User: The target is a DUF2262 domain-containing protein: MPNNIELFNDLKLKDGCMVGYLTLPDSVKVIAELDLEEEDTSDQSDFTELILSAGDWANGLSATTIARLKKDIARELTDAAYGESDYQPSKEDYASLESSLDIVHLCFYPDNVVVMIFEAKKQYPDMKIYCQLDDSYQLEDISVEK

The starting minibinder is: RRRRAREASESRRRRRKYIAILAFLISRQKDPEVRAQRRALLEAILDNPDEDVSVYDVALAAVQRQVRQ

Predicted complex (target, then binder):
């Protein structure tokens, strides 16, 4: 039973990665991408271990953890934006970004590396927020890209 | 590419930081002329991925000091 991939839907090999959908807490559906980071990956059987580890990671992700991540991301990005300013962000500044964050993708890599990708259309129109997480769901890195 | 963070040069880390700061501050700026000036700076950074972003240090610091609105 541990190899049940019900969390992932429609996983298909596409351009050297496995791509499909993953359902997160509160019925949030996101694109899931599994990438072995190898130059010549053409066989779905190469992904068996990554599918299992990604499934374990996703199964341990709770709504409470997602809410905490949104708070952490909002704090880090808001603090960075005002870092050279005399202005101290208000509770409303933090909450505005926190409430705007929506998860849109999850990318899974070897060695338990996961990138959770958010949109925040108010603050970052037409951009994505890339959050690298560890296997304890802690932020290791954040970047914003078009 | 939804890729994991790699060990990166200080220049690349600074570039990512500048992009995040500018995009955020543009969204909060109500004055359209100032928004356009900041947007132009952001687009200059985005359009030049190999550029050393340190040339924008003074402009970025000025943007942050003027923040609020």

Model: Every structure and effect on binding discussed here is a computed prediction, not a measurement.

User: Binder loop residue R2 contacts target Y109, I117 and Y130, while A20 in helix 1 rests on target V144. Briefly, what does R2E/A20V do to binding?

Model: It is predicted to impair it, and no reliable pose emerges. Charge reversal or extra bulk could be responsible.

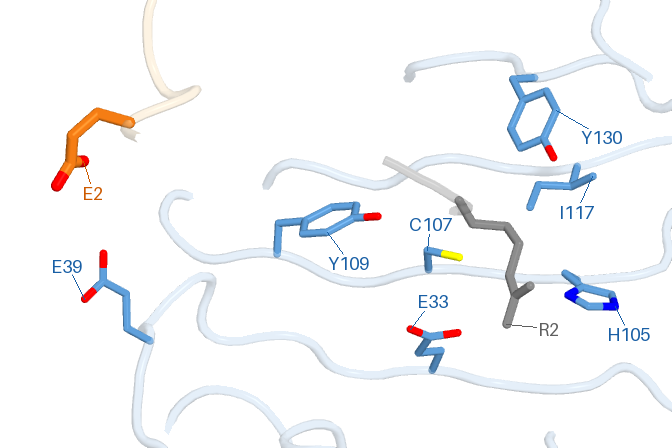
R2E overlaid on the earlier pose near target Y109, I117 and Y130, with the old side chain gray, the new orange and the target blue. Dashes in these pictures mark polar contacts in a single prediction; the description keeps to bonds found in a majority of the models.

User: R39 in helix 2 has no lasting target contact. Which binds more tightly, R39Q or the parent sequence?

Model: R39Q does in the predictions, so it becomes the parent sequence. Q39 makes no lasting contact either, leaving the gain unexplained.

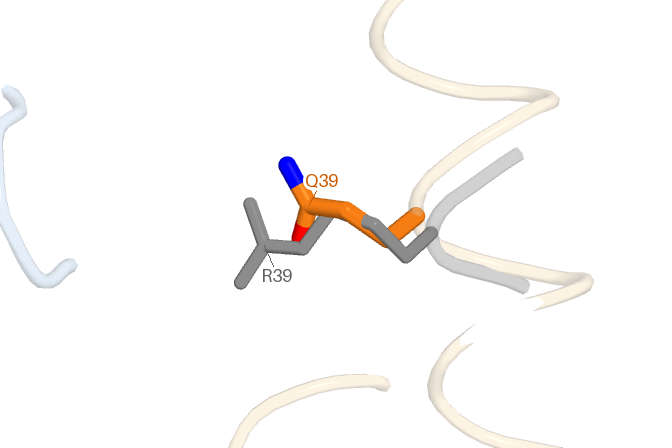
R39Q, with no target residue near enough to draw.

User: Loop residue A5 touches target D141 and makes a backbone hydrogen bond to target Q132. What is your verdict on A5L?

Model: Neutral; predicted binding is flat, so the mutation is set aside. Leucine keeps both contacts and adds target Y130, I142 and S143, without evident benefit.

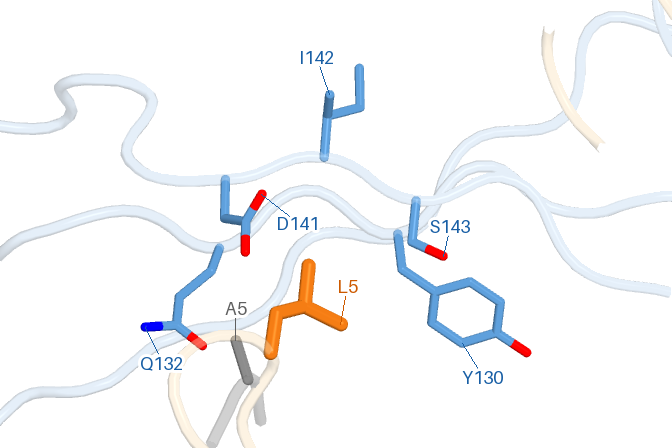
A5L beside target Y130, Q132 and D141.

User: S27 in helix 1 lies against target Q123. Would you expect S27T to destabilise the complex?

Model: No, modelled stability stays about the same, and S27 remains. Threonine hydrogen-bonds to target Q123's backbone and touches target P125, so either small hydroxyl side chain seems to fit.

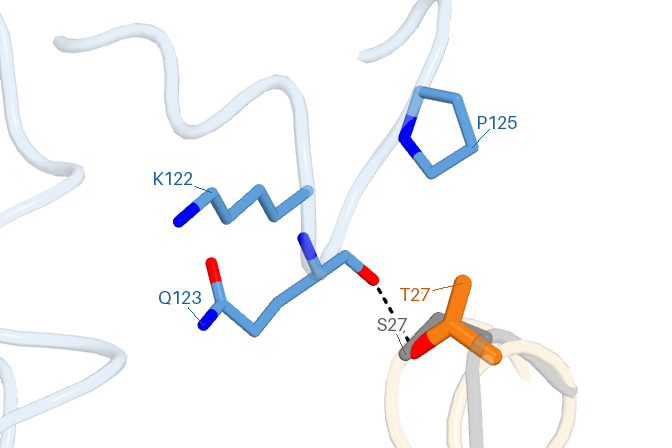
S27T beside target K122, Q123 and P125.

User: In the current parent sequence, R2 has no persistent contact. Assess whether R2Y damages binding.

Model: It doesn't; computed binding is steady, and R2 stays. The ring meets target Y130, apparently too little to matter.

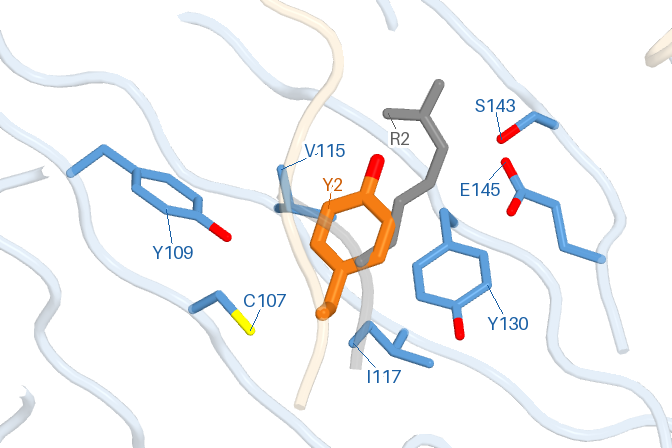
R2Y near target Y109, I117 and Y130.

User: I21 in helix 1 sits against target A81. How does I21N affect binding?

Model: It greatly impairs predicted binding, and the candidate has no dependable pose. A polar amide probably suits this small hydrophobic patch poorly.

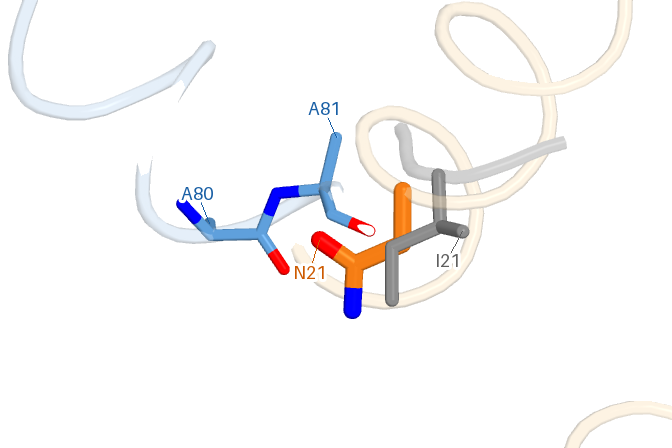
I21N beside target A80 and A81.

User: Loop residue R1 has no regular partner, and R68 in helix 3 forms a salt bridge with target D86. Which binds more tightly, R1K/R68N or the parent sequence?

Model: Neither; the predictions look equivalent, so the parent sequence stands. K1 grazes target D35 and N68 grazes target Y87, suggesting that the bridge is dispensable.

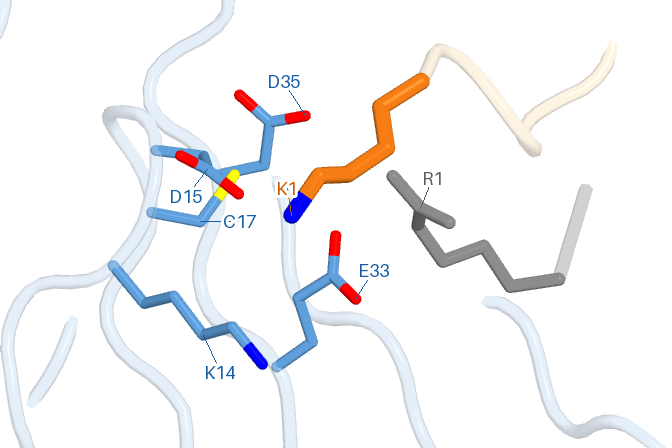
R1K near target C17 and D35, with the old binder overlaid on the new pose.

User: Loop residue R6 has no consistent target contact. Your verdict on R6N?

Model: Neutral; expected binding is level, and R6 is retained. Asparagine finds no partner either, which may explain the tolerance.

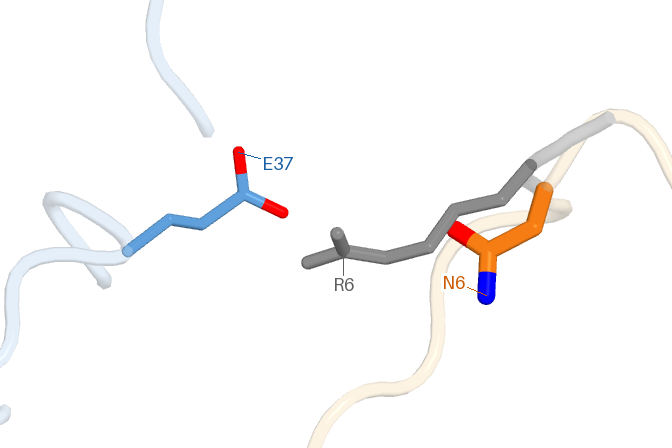
R6N near target E37.

User: R2 still lacks a steady partner, while A5 meets target Q132 and D141. Would R2I/A5L destabilise the complex?

Model: No, it is predicted to stabilise it, and both mutations carry forward. I2 nestles against target H105, C107, I117 and Y130, with backbone hydrogen bonds to target E33 and Y109. L5 repeats its earlier contacts, and binder R1 gains target C17 and a salt bridge to target D35. Since A5L alone is neutral, isoleucine's branched hydrophobic fit probably drives the gain, perhaps with leucine's help.

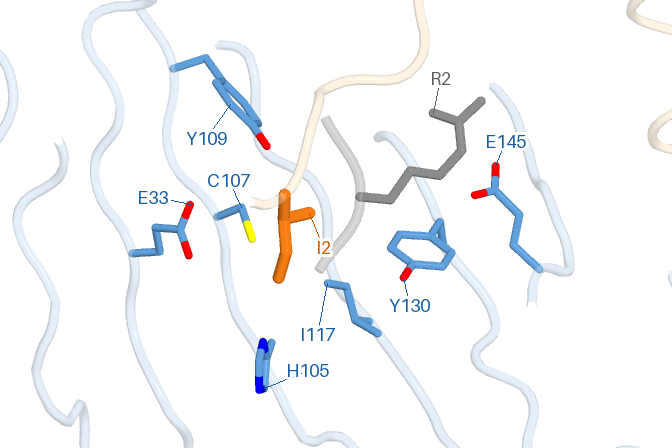
R2I among target H105, C107, I117 and Y130.

User: Loop residue R4 pairs with target E37 and contacts target Y109 and V113. R16 in helix 1 pairs with target D141 and touches target S143. Does R4M/R16A damage binding?

Model: It doesn't; modelled binding holds, though the candidate is not adopted. M4 keeps target Y109 and A16 keeps target S143. The pose shifts, and new salt bridges from binder R13 and R15 to target E76 and E145, respectively, may offset those lost.

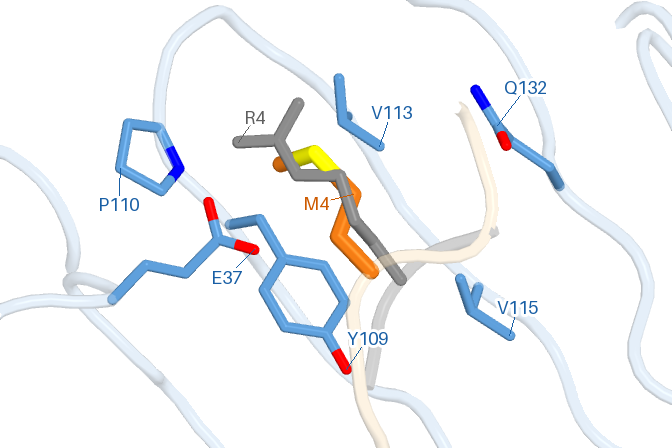
R4M near target E37, Y109 and V113.

User: V67 in helix 3 leans on target Y87. Briefly, V67A and binding?

Model: Predicted binding improves greatly, making this the parent sequence. A67 rests on target Y82, binder R68 hydrogen-bonds to that tyrosine's backbone, and binder R16 switches from target D141 to E145. The smaller side chain may let helix 3 settle more comfortably.

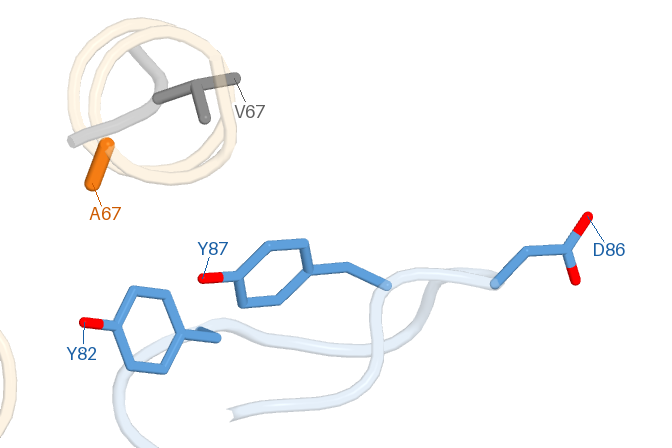
V67A beside target Y82, D86 and Y87.

User: R4 contacts target E37, Y109 and V113, while Q64 in helix 3 hydrogen-bonds to the backbone of target A80 and A81. Which binds more tightly, R4H/Q64G or the parent sequence?

Model: The parent sequence, by a wide predicted margin. The candidate has no trustworthy pose. Glycine cannot supply side-chain hydrogen bonds and may loosen the helix, while histidine is shorter than arginine and mostly uncharged, but their effects cannot be separated.

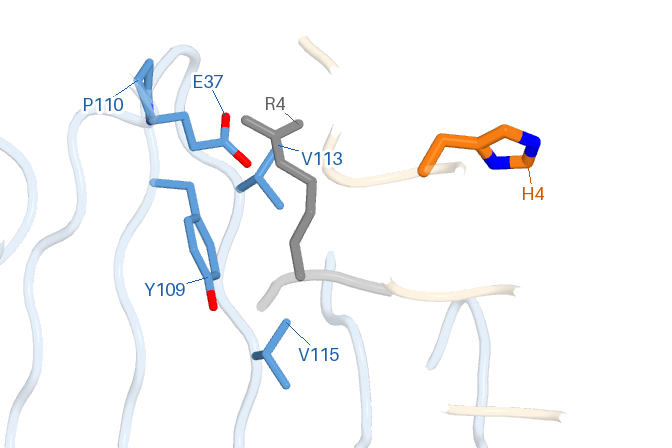
R4H overlaid on the earlier pose near target E37, Y109 and V113.

User: A23 in helix 1 tucks against target Y124 and M127. What verdict does A23G get?

Model: Unfavourable; computed binding falls sharply. G23 only brushes target Q123 and Y124, and binder F24 loses both. Alanine probably provides close packing and helical stability that position F24.

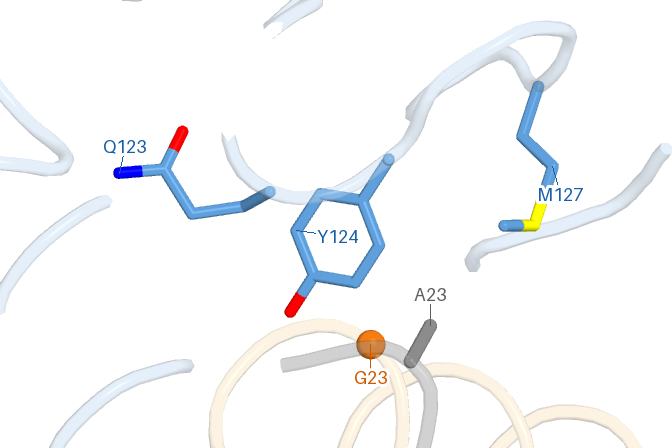
A23G beside target Q123, Y124 and M127.

User: I2 sits among target H105, C107, I117 and Y130, and A67 touches target Y82. Would you expect I2A/A67V to destabilise the complex?

Model: Yes, a large loss is predicted. A2 keeps only target C107 and the backbone bond to target Y109, while V67 touches target Y82 and Y87. Reduced packing at position 2 may contribute, but undoing the favourable V67A could itself explain the loss.

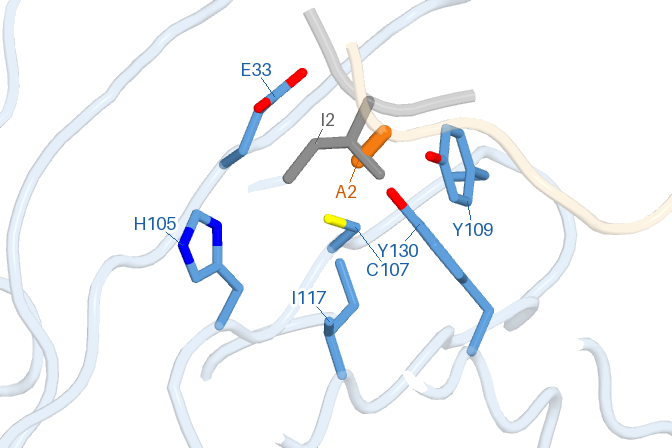
I2A among target H105, C107, I117 and Y130.

User: In helix 1, R16 pairs with target E145 and I21 contacts target A81. Assess whether R16H/I21M damages binding.

Model: It does; modelled binding suffers badly. H16 lies against target I142, M21 scarcely reaches target A81, and binder A20 and A23 lose target V144 and M127, respectively. The helix may sit less well, though neither mutation can be singled out.

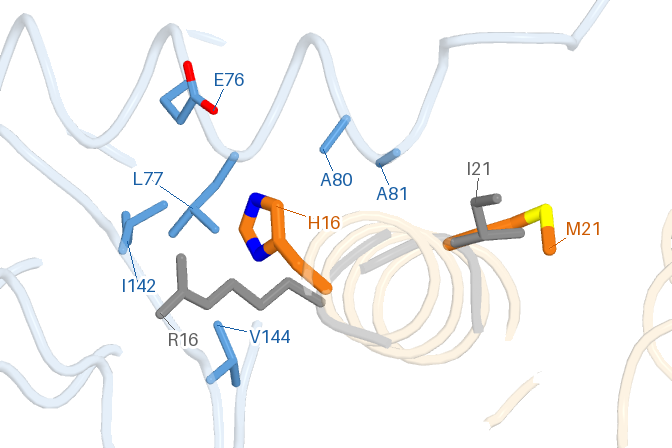
R16H/I21M near target A81, I142 and V144, with the old binder overlaid on the new pose.

User: R1 now pairs with target D35, touches target C17 and hydrogen-bonds to target D15's backbone. What does R1K do to binding?

Model: It has essentially no predicted effect, so R1 stays. The pose shifts, but lysine keeps target C17 and the D35 salt bridge, suggesting that either positive side chain serves.

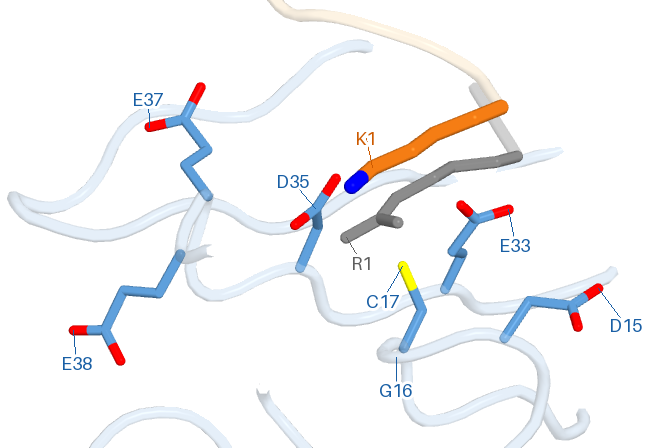
R1K near target D15, C17 and D35.

User: R13 in helix 1 forms a salt bridge with target D141. Which binds more tightly, R13A or the parent sequence?

Model: The parent sequence is predicted to bind far more tightly. A13 has no lasting contact, so losing the charge pair is the likely cause.

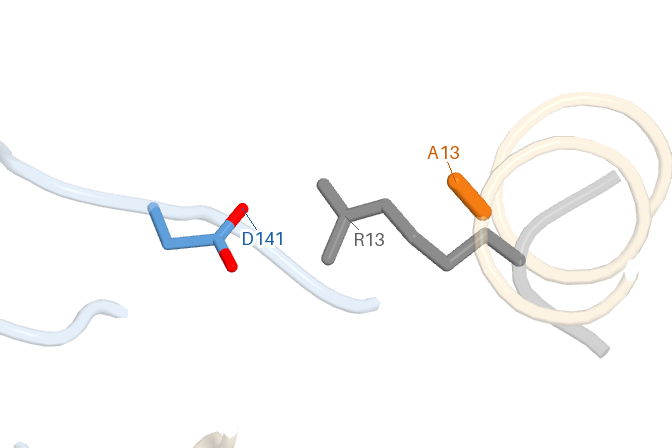
R13A beside target D141.

User: Which design comes out best, and what does this target want from a binder?

Model: R2I/A5L/R39Q/V67A, which is predicted to bind far better than the start: RIRRLREASESRRRRRKYIAILAFLISRQKDPEVRAQRQALLEAILDNPDEDVSVYDVALAAVQRQARQ

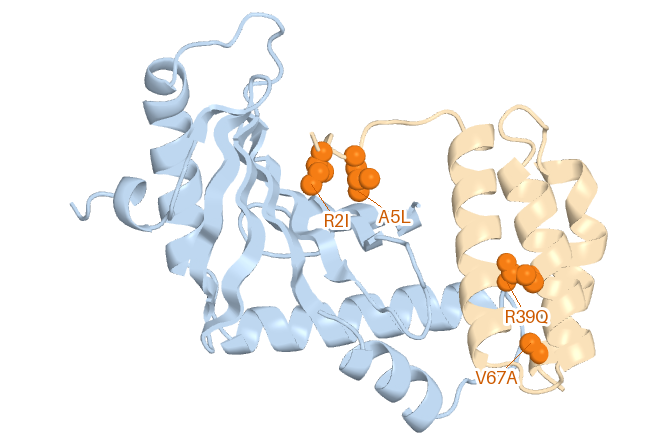
The final complex, with the target pale blue, the binder pale orange and the mutated side chains as orange spheres.

The predictions favour isoleucine at binder position 2, against target C107, I117 and Y130, here accompanied by L5. In helix 1, they favour positive R13 opposite target D141, hydrophobic I21 on target A81, and A23 against target Y124, beside the binder's broadly contacting aromatic F24. In helix 3, they prefer small A67 by target Y82, with binder Q64 hydrogen-bonding to the target backbone. Binder Q39 helps for reasons the contacts do not show.

They argue against asparagine at 21, glycine at 23, alanine at 13 and valine at 67. R2E/A20V, R4H/Q64G and R16H/I21M are also unfavourable, though only as pairs can they be judged.